# Fitting a helical minibinder to RcsA

This site on RcsA, a transcriptional regulator from Yersiniaceae, poses a problem of mixed chemistry. Aromatic and aliphatic side chains on its helices lie beside loops rich in charge, so a binder must cover greasy surface while accommodating polar neighbours.

Target sequence: MSAIIVDQCHFTRLALLTTLLEMSQPSQDVLAVKTLADLHDNMALVQPQVVFINEACFCRQPESATRLRQMIAAAPQVQFVIFIDREPLHYREFVAIGPNIVLLPKTARPHTLRPFLALACPEHAVAPPAAPLSLSASEHRVLAMWMAGQPTPAISARLNIHRKTVSLYKGNIKRKVGSQSKQVIHHVARLVEQLTNGIPIQPR

Starting minibinder, 79 residues: GKSALEKLYEYINNSPLKEELGIFMWMIEGPAEAKDIEGLERIVKIFKANLPLLNKEEREGLEGIIKILEEEIERLKAQ

Predicted starting complex, target first:
């Protein structure tokens, strides 16, 4: 029962390894590797309960993103924690983008990280909220045009809805992602596309 | 005055390696808040064991954290 840490950064590997040892984990229960290929080679041997992976390991390499997506789909019992480099979240400490996938900034406070670390230690396991990001059909349409660079008046005209309604949908998207930043919302949406089947549509 | 955590955050925020060093608060904040001398001593031992693996700038950055932790350990033992 264990964790795998996937990050090129030596400090990240050291900090996570040491934190897990402080939680009274045996050192053999945690493996720290630098690459996605090493993750792939060790998944069956280690059988981790949680995987921490830096987005840099896959985000610029479409083959790596596809491989990670396949690993996630094949391991629904494993919690994947994706470290992102941005400070994206104003209202939320993390974003669930799939049933076993969360995004977490590396600047996350220790209290936010601790429940995910606890998954490597069954006596301390507390399941964080797992409701993935989902959008209404109207929110999806607004998001697509917004990310393509269209301003509120253009979205309003194209969808034949009031500009204040477009602003309401943008506000809902910001609240659901947990960020006021268009750039962060765009980044989250891209990660969803890379690692899942897209943002699910919810009624209402 | 300043708590060990305040000293650590100030040190890290003034470092050229602030983003790299900030990650260590994941492991330090809990034991420091709990005033866990044994936990802090274990962290210092681990940091020291890893110093030879680091380049000069990284080593100096981590040594500053170690110094703050050792000062807090000594302060807690004196109470």
């Amino acid at each position: 029962m264990s964790a795998i840490i996937v990050d090129q950064c030596h400090f990240t590997r050291l900090a996570l390894l040491t934190t897990l040892l402080e939680m009274s984990q045996p050192s053999q229960d945690v493996l720290a590797v630098k690459t996605l290929a090493d993750l792939h080679d060790n998944m069956a041997l280690v059988q981790p309960q949680v995987v921490f992976i830096n987005e840099a390991c896959f985000c610029r390499q479409p083959e790596s993103a596809t491989r990670l997506r396949q690993m996630i789909a094949a391991a629904p019992q494993v919690q994947f924690v994706i470290f992102i480099d941005r400070e994206p979240l104003h209202y939320r400490e993390f974003v669930a983008i799939g049933p076993n996938i969360v995004l977490l900034p590396k600047t996350a406070r220790p209290h936010t990280l601790r429940p995910f670390l606890a998954l490597a230690c069954p006596e301390h396991a507390v399941a964080p909220p797992a409701a993935p990001l989902s959008l209404s059909a109207s929110e999806h349409r607004v998001l697509a045009m917004w990310m393509a660079g269209q301003p509120t008046p253009a979205i309003s005209a194209r969808l034949n809805i009031h500009r204040k309604t477009v602003s309401l949908y943008k506000g809902n998207i910001k609240r659901k992602v947990g960020s006021q930043s268009k750039q962060v919302i765009h980044h989250v949406a891209r990660l969803v596309e890379q690692l899942t089947n897209g943002i699910p549509i919810q009624p209402r | 005055g300043k708590s060990a955590l305040e000293k650590l955050y100030e040190y890290i925020n003034n470092s050229p390696l602030k983003e790299e060093l900030g990650i260590f608060m994941w492991m330090i904040e809990g034991p420091a808040e709990a005033k866990d001398i044994e936990g802090l001593e274990r962290i210092v031992k681990i940091f020291k064991a890893n110093l030879p693996l680091l380049n000069k700038e990284e080593r100096e950055g981590l040594e500053g954290i170690i110094k703050i932790l050792e000062e807090e350990i000594e302060r807690l033992k004196a109470q």

All structures and binding outcomes here come from prediction, and none has been measured.

At the start, binder helix 2 lies across the site. Its E20, L21 and F24 meet target F11, while its W26 nestles among target L16, F83, K106, P110 and L113. Binder helices 3 and 4 add further contacts. Each mutant is made from and compared with the current lead, initially this design.

## 1. L21F and E29R

With L21F and E29R, the mutant is predicted to bind worse than the start. Binder L21 had touched target F11, and E29 had formed a salt bridge with target R109 while resting against P110. The mutant cannot be placed reliably. Repulsion between arginines is a plausible cause, though the bulkier phenylalanine may contribute.

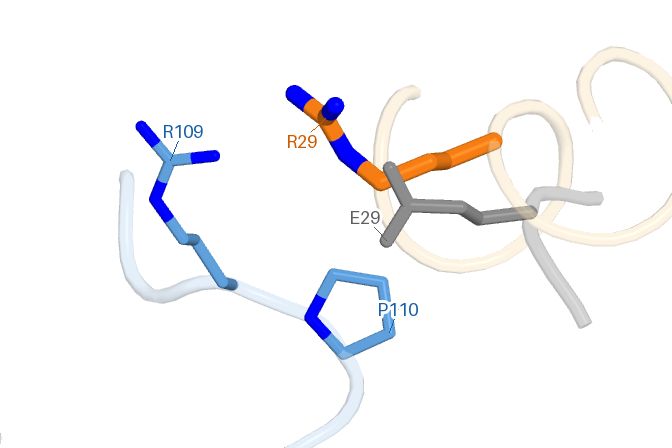
E29R is shown near target R109 and P110, with the old side chain gray, the new one orange and target residues blue. Only one of the repeated predictions is pictured each time, with dashes for its possible hydrogen bonds; the text follows the consensus of the predictions, so the two can differ.

## 2. E19M and F24L

The swaps E19M and F24L score far above the start, and this mutant becomes the current lead. On helix 2, E19 had no stable partner, whereas methionine reaches target loop residues D85, E87 and T107. F24 had spanned target F11, L14 and A15; leucine keeps only F11. Binder E20 also gains target C9, and binder L62 gains target F11. Added loop coverage or an easier fit around the smaller leucine could explain the gain, but the swaps are not tested separately.

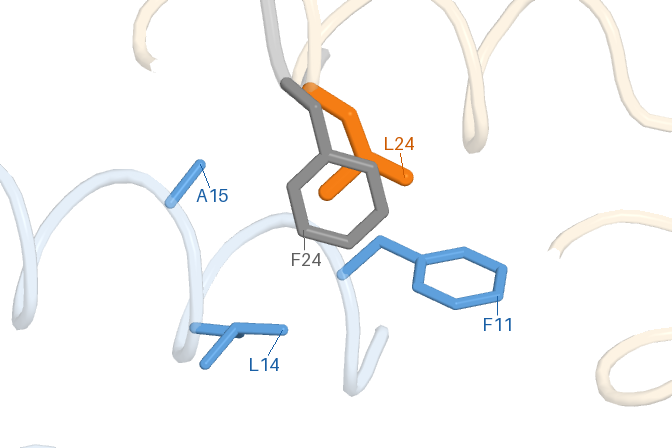
F24L is shown with target F11, L14 and A15.

## 3. L24P and F47Y

Combining L24P with F47Y gives far worse predicted binding. In the current lead, L24 meets target F11, and F47 on helix 3 meets target L14. No dependable binding arrangement emerges for the mutant. Proline lacks a backbone amide hydrogen and may distort helix 2 here, although the tyrosine hydroxyl could also be costly to bury.

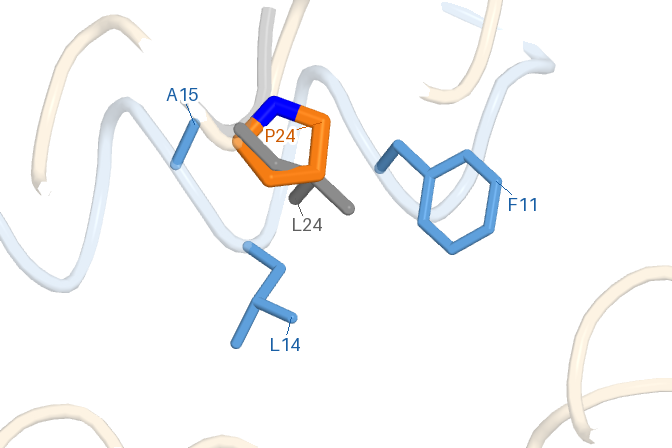
L24P is shown with target F11, L14 and A15.

## 4. K18M and E29P

The K18M and E29P mutant scores below the current lead. K18 had grazed target E87, and E29 had rested on target P110. Neither replacement holds a contact, and binder M19 loses target D85. Removing charges that complement the target loops may matter, as may proline strain in helix 2.

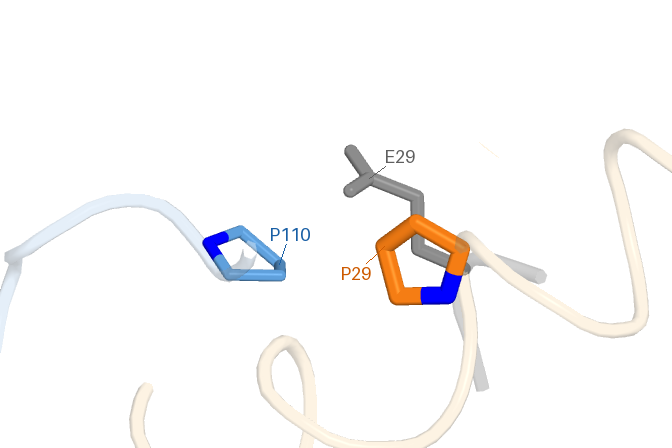
E29P is shown beside target P110.

## 5. L21K and L24P

Together, L21K and L24P are predicted to bind far worse. Both leucines had pressed against target F11, and the mutant's position on the target is uncertain. The shared outcome with mutant 3 casts suspicion on P24, but a charged lysine is also a poor substitute for leucine in nonpolar packing.

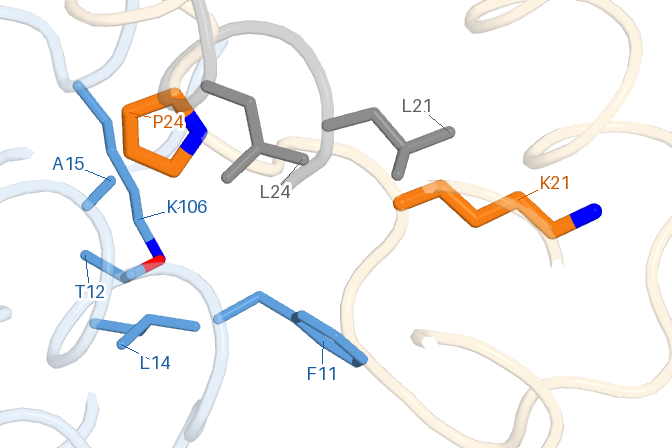
L24P and L21K are shown with target F11, T12, L14, A15 and K106.

## 6. E58W and L62A

Swapping in E58W and L62A on helix 4 puts the mutant far below the current lead. Both positions still touch target F11, and tryptophan adds target C9. New hydrogen bonds appear elsewhere, but binder E20, L21 and F47 lose target C9, F11 and L14, respectively. Redistributing bulk around F11 may unsettle the neighbouring fit.

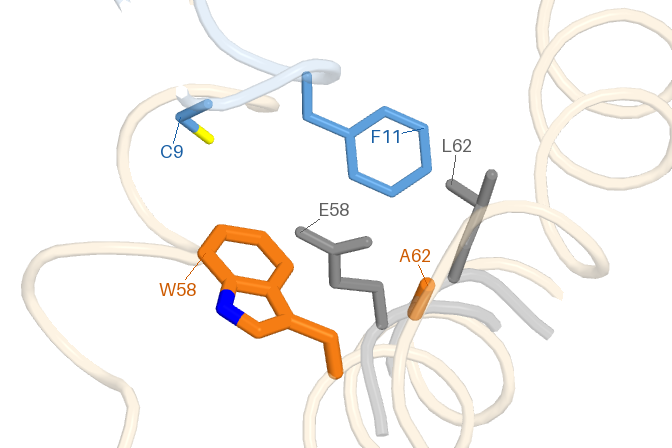
E58W and L62A are shown with target C9 and F11.

## 7. I23E and N50M

For I23E with N50M, predicted binding is far worse. Glutamate keeps isoleucine's contacts with target T12 and K106, adding a hydrogen bond to the first and a salt bridge to the second. On helix 3, methionine touches target H10 and L14 but gives up asparagine's hydrogen bond to H10, which binder L53 also leaves. That lost bond, or the cost of stripping water from glutamate, may outweigh the new polar pairings.

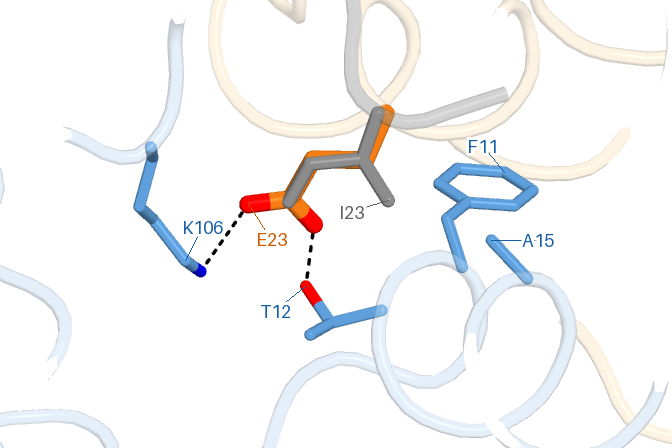
I23E is shown with target F11, T12, A15 and K106.

## 8. L24I and N50M

L24I paired with N50M scores far below the current lead. Isoleucine retains target F11, while methionine spreads over target F11, L14 and A15 without bonding to H10. Binder M19, L21 and F47 lose target T107, F11 and L14, respectively. N50M is the common suspect with mutant 7, though isoleucine's branching near the backbone could also disturb the fit.

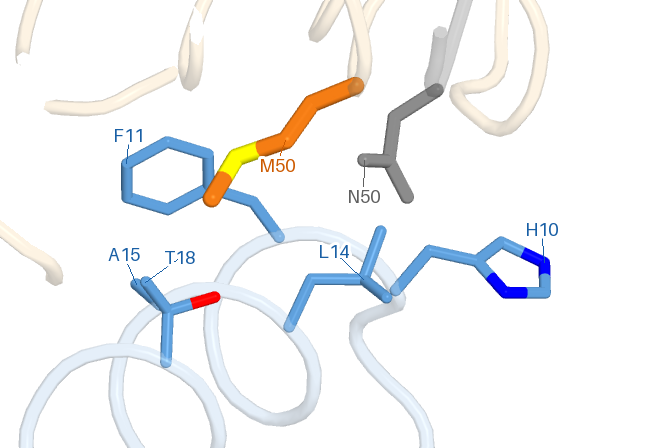
N50M is shown with target H10, F11, L14, A15 and T18.

## 9. M27S

M27S leaves predicted binding about unchanged and is not kept. Methionine on helix 2 had covered target L14, A15 and T18; serine hydrogen-bonds to T18 and touches T19. Binder L24 takes over L14 and A15, perhaps compensating, while binder M19 loses target D85. Binder N50 loses its hydrogen bond to target H10 too, so that loss alone is unlikely to explain the N50M results.

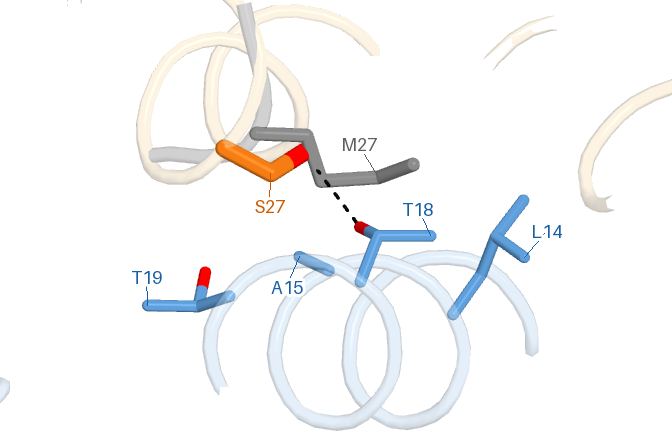
M27S is shown with target L14, A15, T18 and T19.

## 10. E20Y

The single swap E20Y is predicted to bind far worse. Glutamate had touched target C9, and tyrosine reaches both C9 and F11. Binder L17 gains target F11, but binder L21 loses it, and M19 leaves target D85 and T107. The large ring seems to make its contacts at the expense of its helix 2 neighbours.

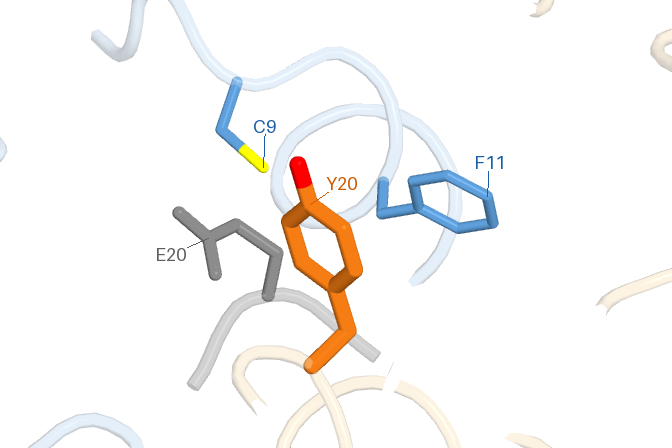
E20Y is shown with target C9 and F11.

## 11. I23P

I23P scores above the current lead and is carried forward. Isoleucine had touched target T12 and K106, whereas proline keeps only T12. Elsewhere, binder Y9 gains target R109, and binder I46 gains target L14. Proline often disrupts helices, but here its compact ring may let the binder settle more favorably; the local contacts alone do not explain the gain.

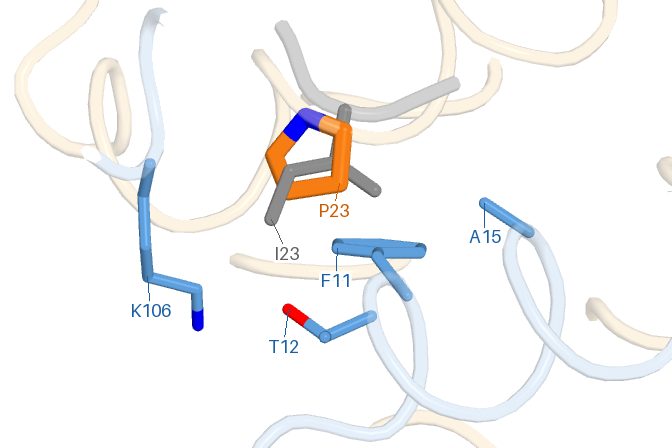
I23P is shown with target F11, T12, A15 and K106.

## 12. L21V and E58D

With L21V and E58D, the mutant scores about level with the current lead, which stays. Both shortened side chains still reach target F11. These positions apparently tolerate trimming that preserves their chemical character.

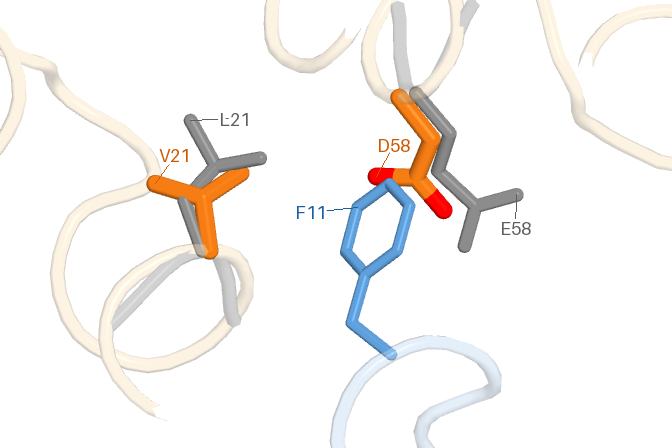
L21V and E58D are shown beside target F11.

## 13. N50Q

N50Q is predicted to bind about equally well and is not adopted. Like asparagine, glutamine hydrogen-bonds to target H10 and lies against L14. The shared amide probably explains the tolerance.

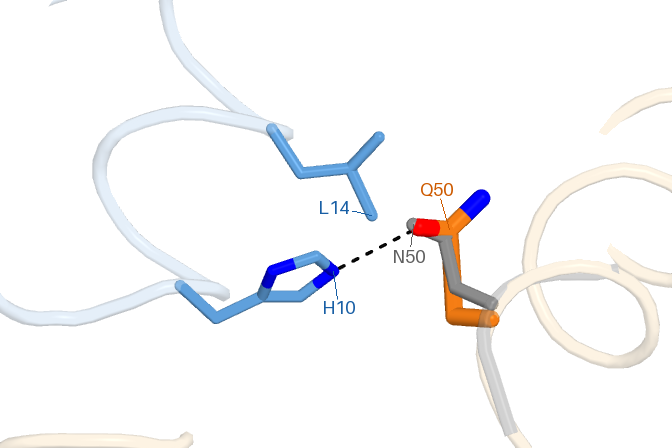
N50Q is shown with target H10 and L14.

## 14. F47A and L53F

The helix 3 swaps F47A and L53F make little difference to predicted binding, and neither is kept. Alanine gives up phenylalanine's contact with target L14, and F53 only brushes target H10, where leucine had packed. Binder W26 gains target A15, while binder K18 loses its salt bridge to target E87. The lost contacts may be minor or offset.

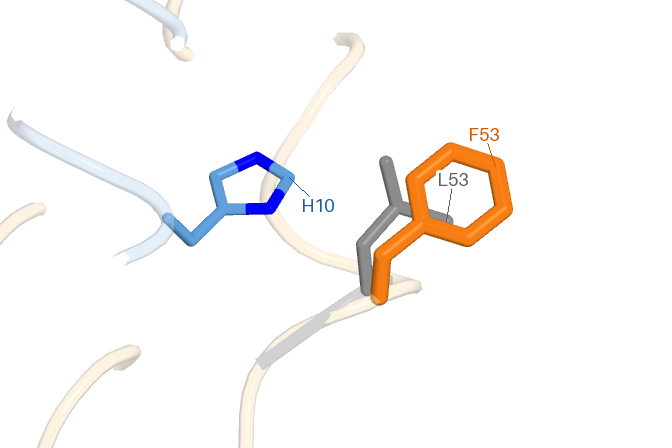
L53F is shown beside target H10.

## 15. L53Y

L53Y scores on a par with the current lead and does not replace it. Tyrosine merely skims target H10, suggesting that leucine's closer contact contributes little.

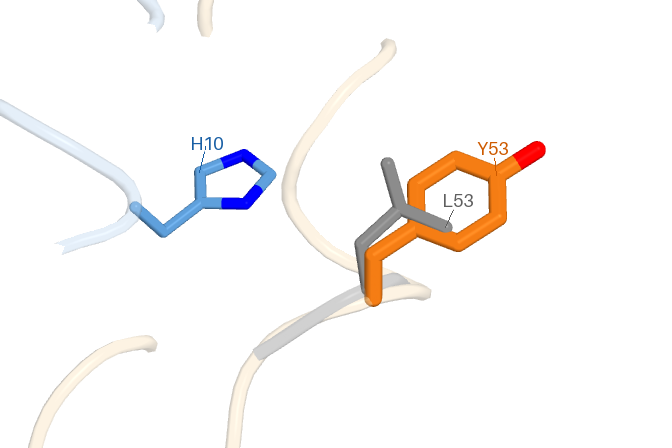
L53Y is shown beside target H10.

## What the site favors

The best design overall is mutant 11, which carries E19M, I23P and F24L. It has a confidently modelled interface and is predicted to bind far better than the start.

Final sequence: GKSALEKLYEYINNSPLKMELGPLMWMIEGPAEAKDIEGLERIVKIFKANLPLLNKEEREGLEGIIKILEEEIERLKAQ

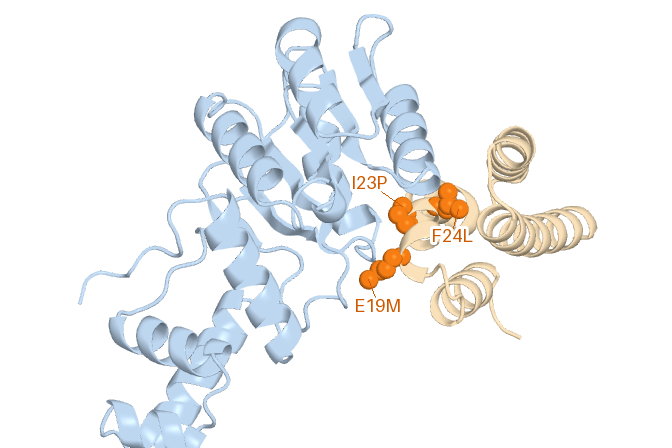
The final complex shows the target in pale blue and the binder in pale orange, with side chains changed from the start as orange spheres.

The predictions favor surrounding target F11 with moderately sized side chains: aliphatic ones at binder positions 21, 24 and 62, and acidic ones at 20 and 58. They favor binder M19 against the target loops, in combination with L24, along with proline at 23 against target T12 and an amide at 50 beside target H10. Binder K18 and E29 complement target E87 and R109. Binder W26 fills a largely hydrophobic pocket and hydrogen-bonds to the backbone of target A108, though no swap tests its importance. Binder positions 27 and 53 appear more forgiving.

The predictions disfavor tyrosine at binder position 20. On the less certain evidence of paired swaps, they also argue against large rings at 21 or 58, proline at 24, methionine at 50, and arginine or proline at 29. At this site, an added contact appears to be worth little if it dislodges the packing around it.